Student: The target is a nuclear transport factor 2 family protein from Actinomycetes: MPDIDELARGYLASWNESDPAARRALVDALWTDDARYADPIVSADGRQAIEDVMATAQRRFPGLVYRPAGKVDAHRHAARLTWELAPPGGPAVIIGLAVLITARDRLHRVYGFLDPVPVPVPVPVALPVGVSTAVPATAPATVPTGTLHQELNVDP

The starting design is an 87-residue minibinder: SKIFDESFLLSPNNAKDILQDIFFYVDPDDPDELKKAMKVVRERLDKFSENDMRVFIALMSFFAGDNPELKRELESVYEEFLRRKRQ

Predicted starting complex, target first:
């Protein structure tokens, strides 16, 4: 009987699974047939719709992986999971929280939230003589392009 | 239609439906589709909460990458949103 920590790990693994057949097998194994998923962008009812969200996220966020950002906090039928979407080994691009609710030893309802990520203060592009005094803002949570400008990284 | 289309985005549940359609249907490699999405949102700013706008900006910022024209246009949408909320 899978415990909720195993379900939480499998949950993230399914978001990272790039093979469609393997991803669908994970969804079939981990979710109830009447499961629902919702976050600030999408809602999905049933396993097919849930798998479609995961597939789409992989197409929209190429090169990024979902990773846990702390321990799973779990009680009986509920878990709270903080996660990051990031380049492997790099700083988080998106930080989120998922509330996982179980029924019949499977994921039954999942509610996602995006945590605020500080919006970088625009650094004025520097000198008109072609030397930027703005150090590339590469150190913090989001790896920018490594040039004089940064991605517009607005907290959800 | 299956393709991103302004008429498809005119559904009754405006901000969530728009964000979902952008997520599923906008081609991030097509600057004209990104501009069209920004136009749709600019015309419907009254339907967006602060959280909806933050999600929109985050998603579109990732899609726009290094393209400075798209970044300026996205910033313009955000500035207009803030301007309207202050009134």
């Amino acid at each position: 009987m899978p415990d909720i920590d195993e379900l939480a790990r499998g949950y993230l693994a399914s978001w990272n699974e790039s093979d469609p057949a393997a991803r669908r097998a994970l969804v079939d194994a981990l979710w109830t047939d009447d499961a629902r998923y919702a976050d600030p962008i999408v809602s999905a009812d049933g396993r097919q719709a849930i798998e479609d969200v995961m597939a789409t996220a992989q197409r929209r966020f190429p090169g990024l992986v979902y990773r846990p950002a702390g321990k799973v906090d779990a009680h009986r039928h509920a878990a709270r999971l903080t996660w990051e979407l990031a380049p492997p080994g790099g700083p988080a691009v998106i930080i989120g929280l998922a509330v996982l609710i179980t029924a019949r030893d499977r994921l039954h309802r999942v509610y996602g939230f995006l945590d605020p990520v500080p919006v970088p203060v625009p650094v004025p592009v520097a000198l008109p003589v072609g030397v930027s005094t703005a150090v590339p803002a590469t150190a913090p949570a989001t790896v920018p392009t490594g040039t004089l400008h940064q991605e517009l990284n607005v907290d959800p | 239609s299956k393709i991103f289309d302004e008429s498809f985005l005119l559904s009754p549940n405006n901000a969530k439906d728009i964000l979902q359609d952008i997520f599923f249907y906008v081609d991030p490699d097509d600057p004209d589709e990104l501009k069209k999405a920004m136009k749709v949102v600019r015309e419907r700013l009254d339907k967006f909460s602060e959280n909806d706008m933050r999600v929109f900006i985050a998603l579109m910022s990732f899609f726009a990458g290094d393209n400075p024209e798209l970044k300026r246009e996205l910033e313009s949408v955000y500035e207009e949103f803030l301007r309207r909320k202050r009134q």

How does it sit?

Tutor: All structures and binding effects here come from computer modelling, not measurement. On binder helix 1, Lys16 and Gln20 hydrogen-bond to target Ser43. Binder Phe23 and Phe24 lie against target Val42, Val53 and Thr56, with their backbones hydrogen-bonded to target Arg60. On helix 3, Val55 meets target Ile41 and Leu114, Leu59 and Phe62 meet target Phe61, and Phe63 meets target Arg60. This design is the first template, the running best that each candidate is built on and compared with.

Student: What do the binder edits Phe23His and Asp66Leu do?

Tutor: The candidate ranks far worse, and no reliable pose emerges. Phe23 covers a largely nonpolar target patch including Ile41, Val42, Val53 and Ala57, which polar histidine probably suits poorly. Loop residue Asp66 has no stable contact to lose.

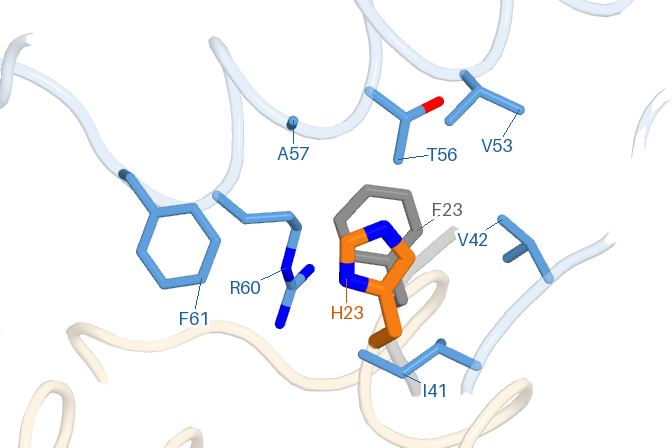
Phe23His beside target Ile41, Val53 and Ala57, with the old side chain gray, the new one orange and target residues blue. The close-ups each come from a single predicted structure, whose polar contacts are dashed; the text follows the consensus of the predictions, so the two can differ.

Student: And Phe23Glu with Arg54Trp?

Tutor: This scores far below the template, with no dependable placement. Burying glutamate's charge in that same patch should be costly. Binder Arg54 makes no lasting contact here, though its edit may contribute.

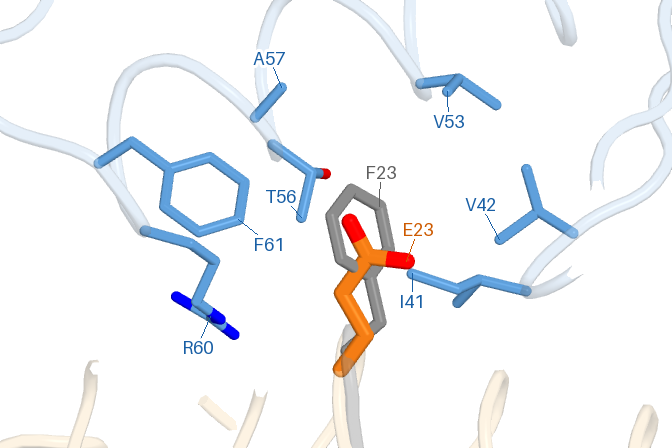
Phe23Glu laid onto the earlier pose, near target Ile41, Val42 and Val53.

Student: How about Phe24Ser, Asp66Asn and Lys71Tyr?

Tutor: The predicted effect is strongly negative, and the pose is uncertain. Of the replaced residues, only Phe24 steadily touches the target. Serine is probably too small and polar to cover target Val42 and Val53.

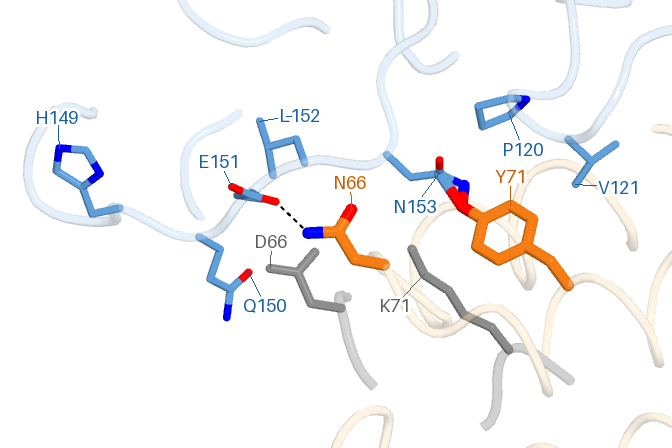
Lys71Tyr and Asp66Asn, with target Pro120, Gln150 and Leu152.

Student: What about Phe24His with Arg54Asn?

Tutor: It ranks worse, again without a trustworthy pose. Histidine keeps a ring at binder position 24, but a smaller, more polar one, perhaps a poor partner for the target's valines.

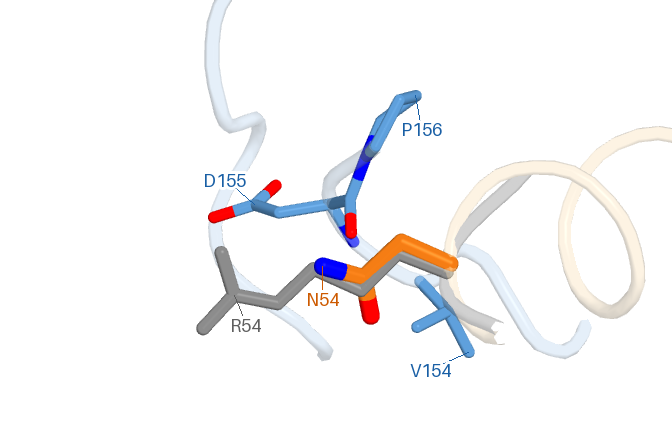
Arg54Asn laid onto the earlier pose, near target Val154, Asp155 and Pro156.

Student: Leu19Val, Phe23His and Glu75Gly?

Tutor: They are predicted to impair binding severely, and the binder finds no clear position. Leu19 only grazes target Pro40 and Ile41, and Glu75 has no stable partner. That makes Phe23His the main suspect, although glycine could also loosen helix 4.

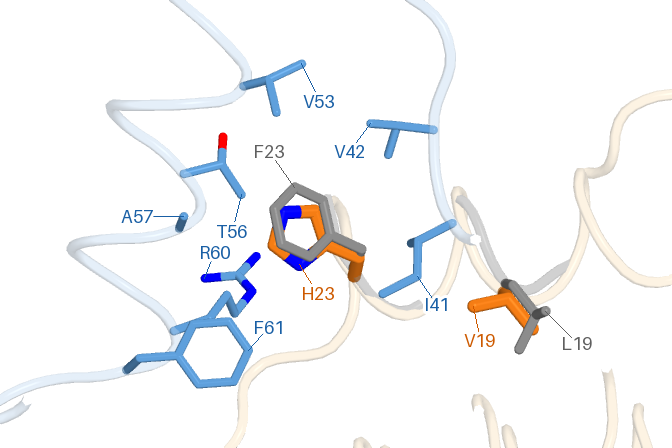
Phe23His and Leu19Val laid onto the earlier pose, beside target Ile41, Val42 and Val53.

Student: What happens with Asn51Met and Ala58Trp?

Tutor: The pair outperforms the template in silico and is carried forward. Neither original helix 3 residue holds a steady contact. Trp58 now lies against target Phe61, Leu85 and Ile94 and hydrogen-bonds to the Val93 backbone, while Met51 just brushes target Leu114. The pose shifts, bringing binder Arg54 against target Val119. Tryptophan's broad nonpolar ring plausibly supplies most of the gain, though the edits come together.

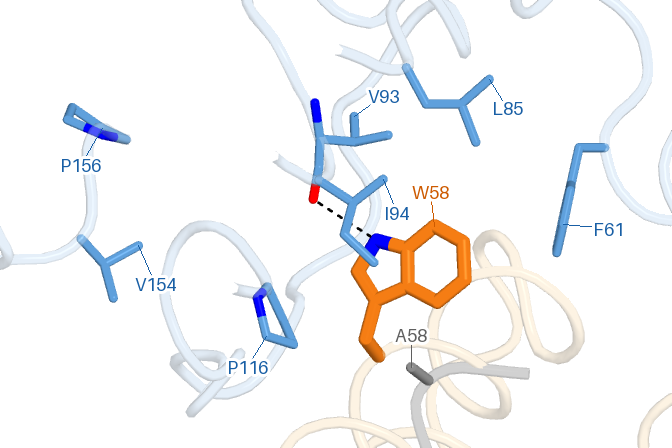
Ala58Trp among target Phe61, Leu85, Val93 and Ile94.

Student: How do Leu19Gly and Phe24Asn fare?

Tutor: They rank far worse, leaving the pose unresolved. Asparagine removes the ring that rests on target Val53 and Thr56, and glycine may destabilize binder helix 1.

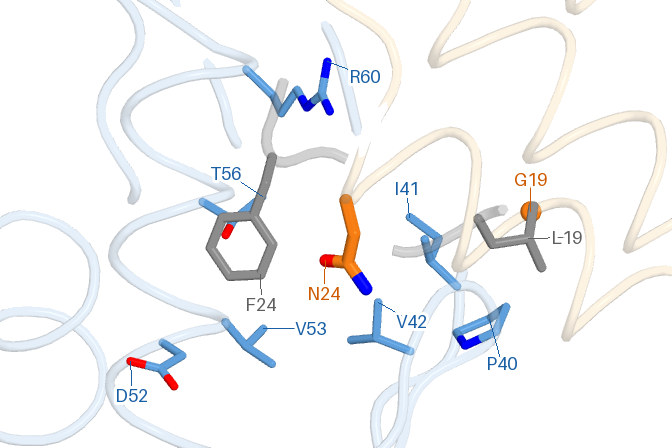
Phe24Asn and Leu19Gly, with target Pro40, Ile41, Val53 and Thr56.

Student: And Gln20Glu, Phe24Tyr and Leu59Ile?

Tutor: This candidate scores above the template and replaces it. Glu20 stays against target Val42 but loses the hydrogen bond to the Ser43 backbone. Tyr24 keeps target Thr56, trades Val53 for Val42 and drops the bond to Arg60, which binder Ile22 now makes. Ile59 still meets target Phe61. In the shifted pose, binder Trp58 reaches target Leu64 and binder Phe63 reaches Phe61. No single edit can be credited, but tyrosine suggests that position 24 tolerates a hydroxyl if the six-membered ring remains.

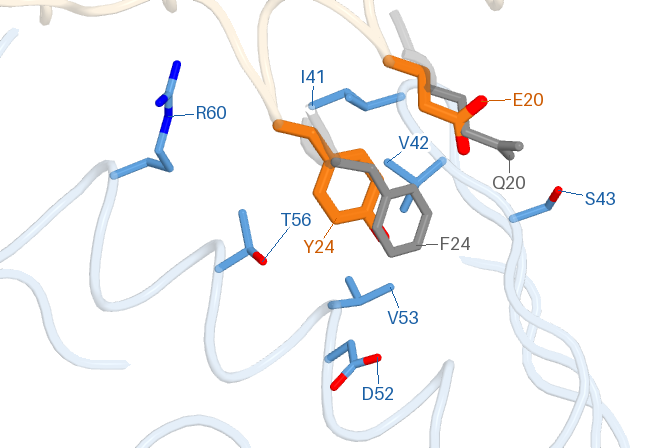
Phe24Tyr and Gln20Glu beside target Val42, Ser43, Val53 and Thr56.

Student: What of Glu20Ile with Glu75Leu?

Tutor: The predicted effect is heavily negative, with no convincing pose. Glu20 rests on target Val42, and Glu75 skims target Leu127. Nonpolar replacements might seem to suit both, so the contacts don't explain this.

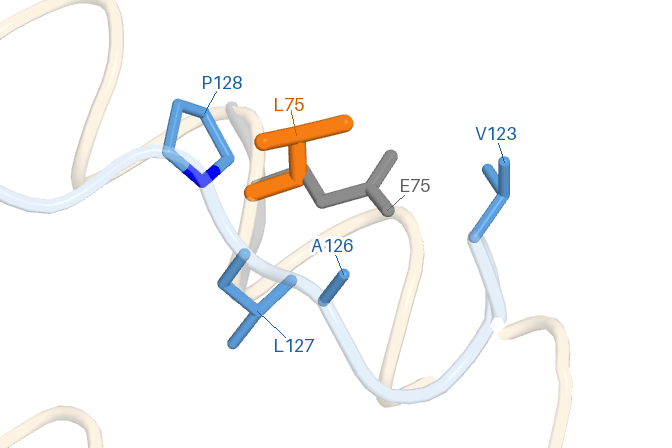
Glu75Leu laid onto the earlier pose, near target Val123, Ala126 and Leu127.

Student: Phe62Tyr and Glu75Arg?

Tutor: Together they underperform badly in silico, and the placement is unreliable. Binder Phe62 nestles against target Phe61, Pro62 and Leu64, where a hydroxyl may lack room or a partner. Yet both candidates that replace binder Glu75 on this template drop sharply, so that edit could matter too.

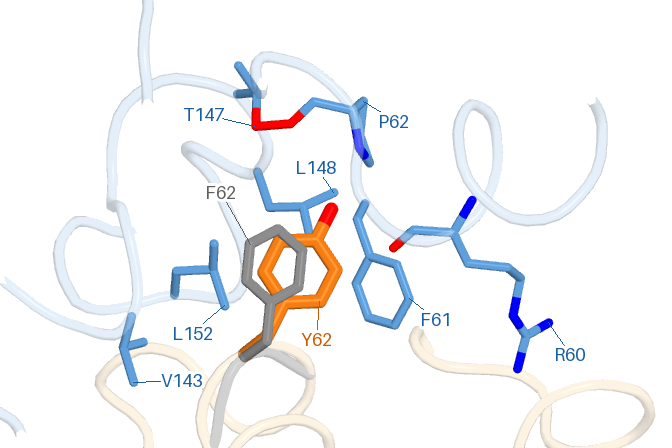
Phe62Tyr laid onto the earlier pose, beside target Arg60, Phe61 and Pro62.

Student: How about Arg54Asn with Lys71Gln?

Tutor: It ranks about level, so the template stays. Asn54 gives up a salt bridge to target Asp115 and only grazes Pro116 and Val117. Gln71 loses target Pro124. As the pose moves, binder Met51 gains target Pro40, which may compensate.

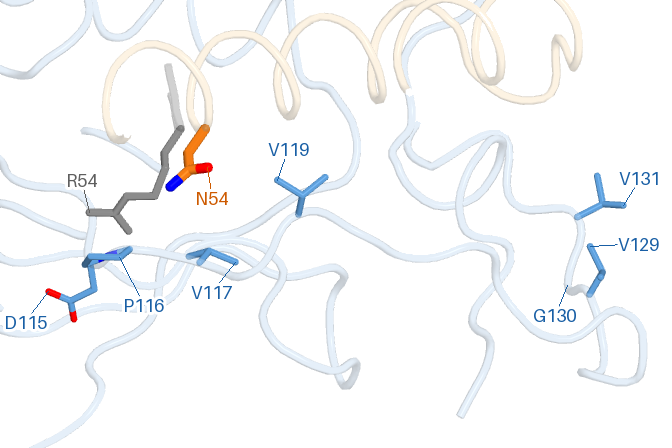
Arg54Asn near target Asp115, Pro116 and Val117.

Student: What do Met51Gln and Phe63Trp do?

Tutor: They are predicted to improve binding and enter the template. Where Met51 brushes target Leu114, Gln51 hydrogen-bonds to its backbone. Trp63 keeps phenylalanine's contacts with target Arg60 and Phe61 and adds a hydrogen bond to the Arg60 backbone. Both new side chains carry donors, which plausibly suits exposed backbone carbonyls. The pose also adjusts: binder Leu19 settles on target Ile41, Glu20 bonds to that residue backbone to backbone, and binder Pro28 meets target Arg60, while Ile22 loses its bond there.

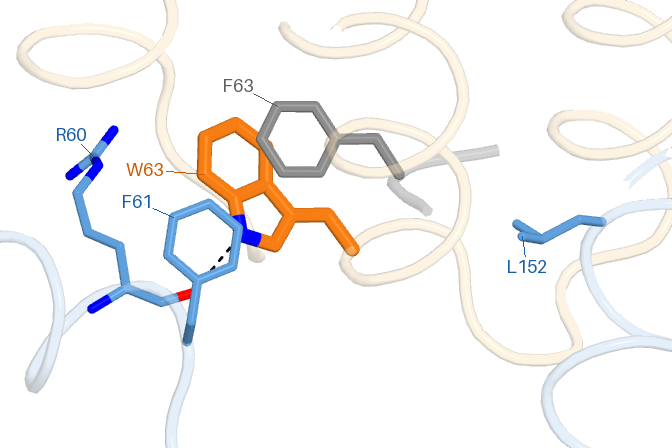
Phe63Trp beside target Arg60, Phe61 and Leu152.

Student: And Trp58Ala, Ser61Gly and Lys71Arg?

Tutor: That candidate scores far below the template. Trp58 spans target Phe61, Leu64, Val93, Ile94 and Pro116, whereas alanine reaches only Pro116, probably leaving a hollow. Gly61 loses a faint touch on target Leu152, and Arg71 gains target Pro122. Binder Leu19 and Glu20 also slip off target Ile41.

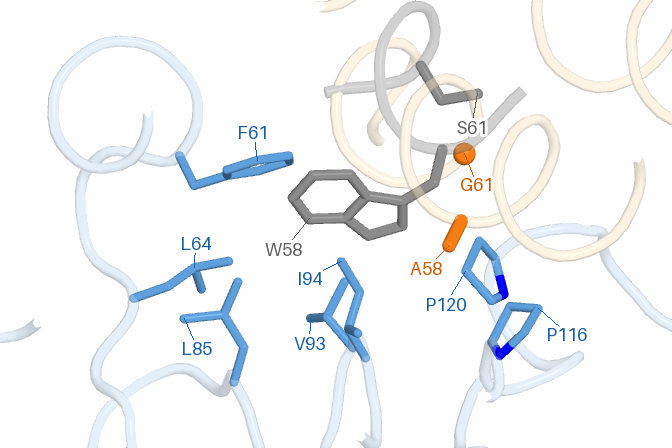
Trp58Ala and Ser61Gly, with target Phe61, Leu64, Ile94 and Pro116.

Student: What about Val26Ile and Arg72Thr?

Tutor: The predicted effect is roughly neutral, and neither is kept. Binder loop residue 26 bonds to target Arg60 through its backbone, which isoleucine does too. Position 72 has no stable contact either way.

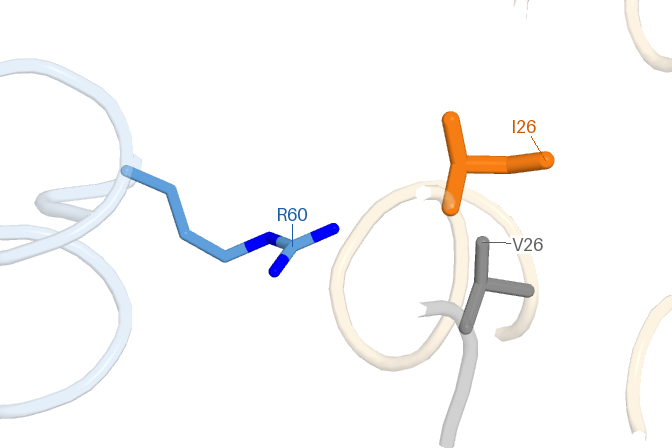
Val26Ile next to target Arg60.

Student: Phe23Met with Ile59Pro?

Tutor: It ranks far worse and yields no credible pose. Methionine is nonpolar but lacks the flat ring that covers target Ile41, Val53 and Phe61. Proline may also disrupt helix 3 just where Ile59 meets target Phe61. Either could be responsible.

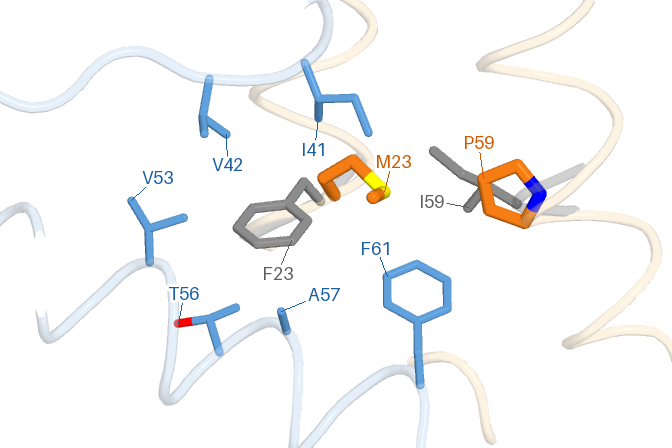
Phe23Met and Ile59Pro laid onto the earlier pose, near target Ile41, Val53 and Phe61.

Student: How do Asp52Ser and Trp58Ala fare?

Tutor: They are predicted to impair binding greatly. Binder position 52 has no steady contact before or after, while Ala58 again retains only target Pro116. The shifted pose also breaks binder Arg54's salt bridge to target Asp115. Two steep drops sharing Trp58Ala point to the tryptophan as an anchor.

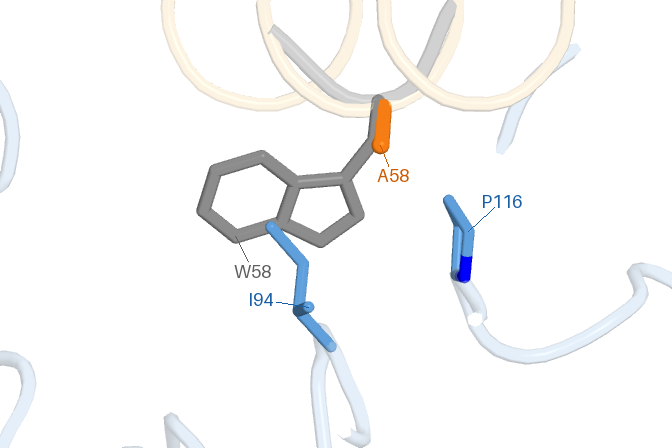
Trp58Ala near target Ile94 and Pro116, with the old binder laid onto the new pose.

Student: And Arg54Asn with Ile59Leu?

Tutor: This underperforms by a wide margin in silico. Asn54 loses target Asp115 and Pro116, while Leu59 still touches target Phe61. The pose shifts, parting binder Leu19 from target Ile41, Phe23 from Phe61 and Val26 from Arg60. Since Arg54Asn is tolerated in an earlier candidate, the salt bridge alone is an incomplete explanation; the template or the side chain's shape at 59 may matter.

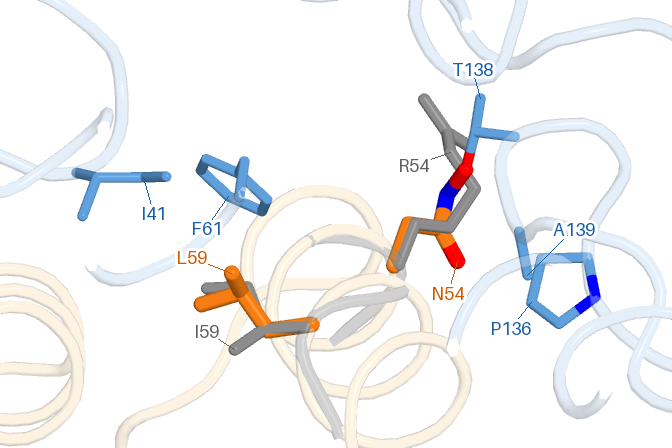
Arg54Asn and Ile59Leu with target Ile41 and Phe61, the old binder laid onto the new pose.

Student: What about Ile57Val and Lys71Gln?

Tutor: The candidate scores about even with the template, which stays. Only glancing contacts disappear, Ile57's with target Leu152 and Lys71's with target Gln150 and Glu151, so both positions look peripheral.

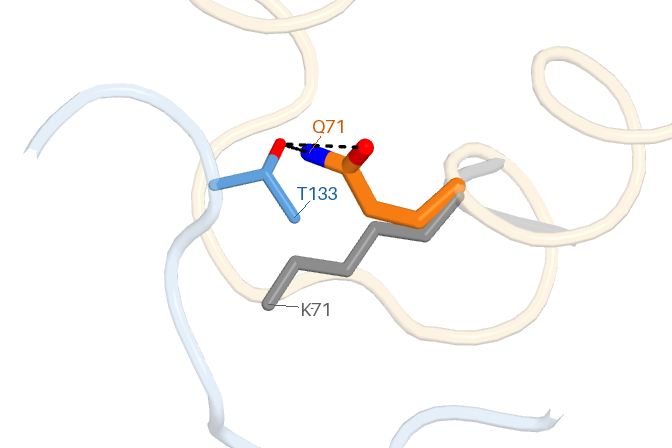
Lys71Gln near target Thr133, with the old binder laid onto the new pose.

Student: Which design is best overall?

Tutor: The template carrying Gln20Glu, Phe24Tyr, Asn51Gln, Ala58Trp, Leu59Ile and Phe63Trp. It ranks far better than the start, and its interface is modelled with confidence.

Its sequence is: SKIFDESFLLSPNNAKDILEDIFYYVDPDDPDELKKAMKVVRERLDKFSEQDMRVFIWIMSFWAGDNPELKRELESVYEEFLRRKRQ

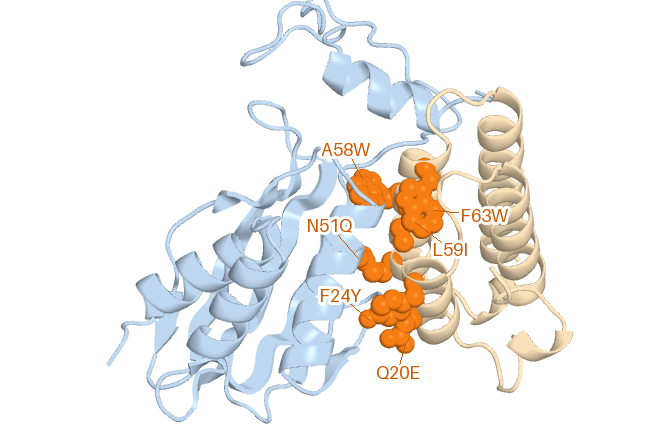
The whole final complex, with the target pale blue, the binder pale orange and side chains that differ from the start as orange spheres.

Student: So what does this target want from a binder?

Tutor: The predictions favor large aromatic side chains on its nonpolar patches: binder Phe23 over target Ile41, Val42 and Val53, Trp58 over Phe61, Leu64, Val93 and Ile94, and Phe62 beside Phe61 and Pro62. Position 24 appears to want tyrosine or phenylalanine against target Thr56, and position 59 a nonpolar side chain, such as isoleucine, against Phe61.

Around that core they favor donors to the target backbone, Gln51 to Leu114 and Trp63 to Arg60, along with binder Arg54 near target Asp115, though its value varies with context.

They disfavor replacing Phe23, putting smaller polar residues at 24 or shrinking Trp58, and they give reason for caution with tyrosine at 62, changes to Glu75, and glycine or proline in the binding helices. Because every edit comes with others, these preferences remain inferences.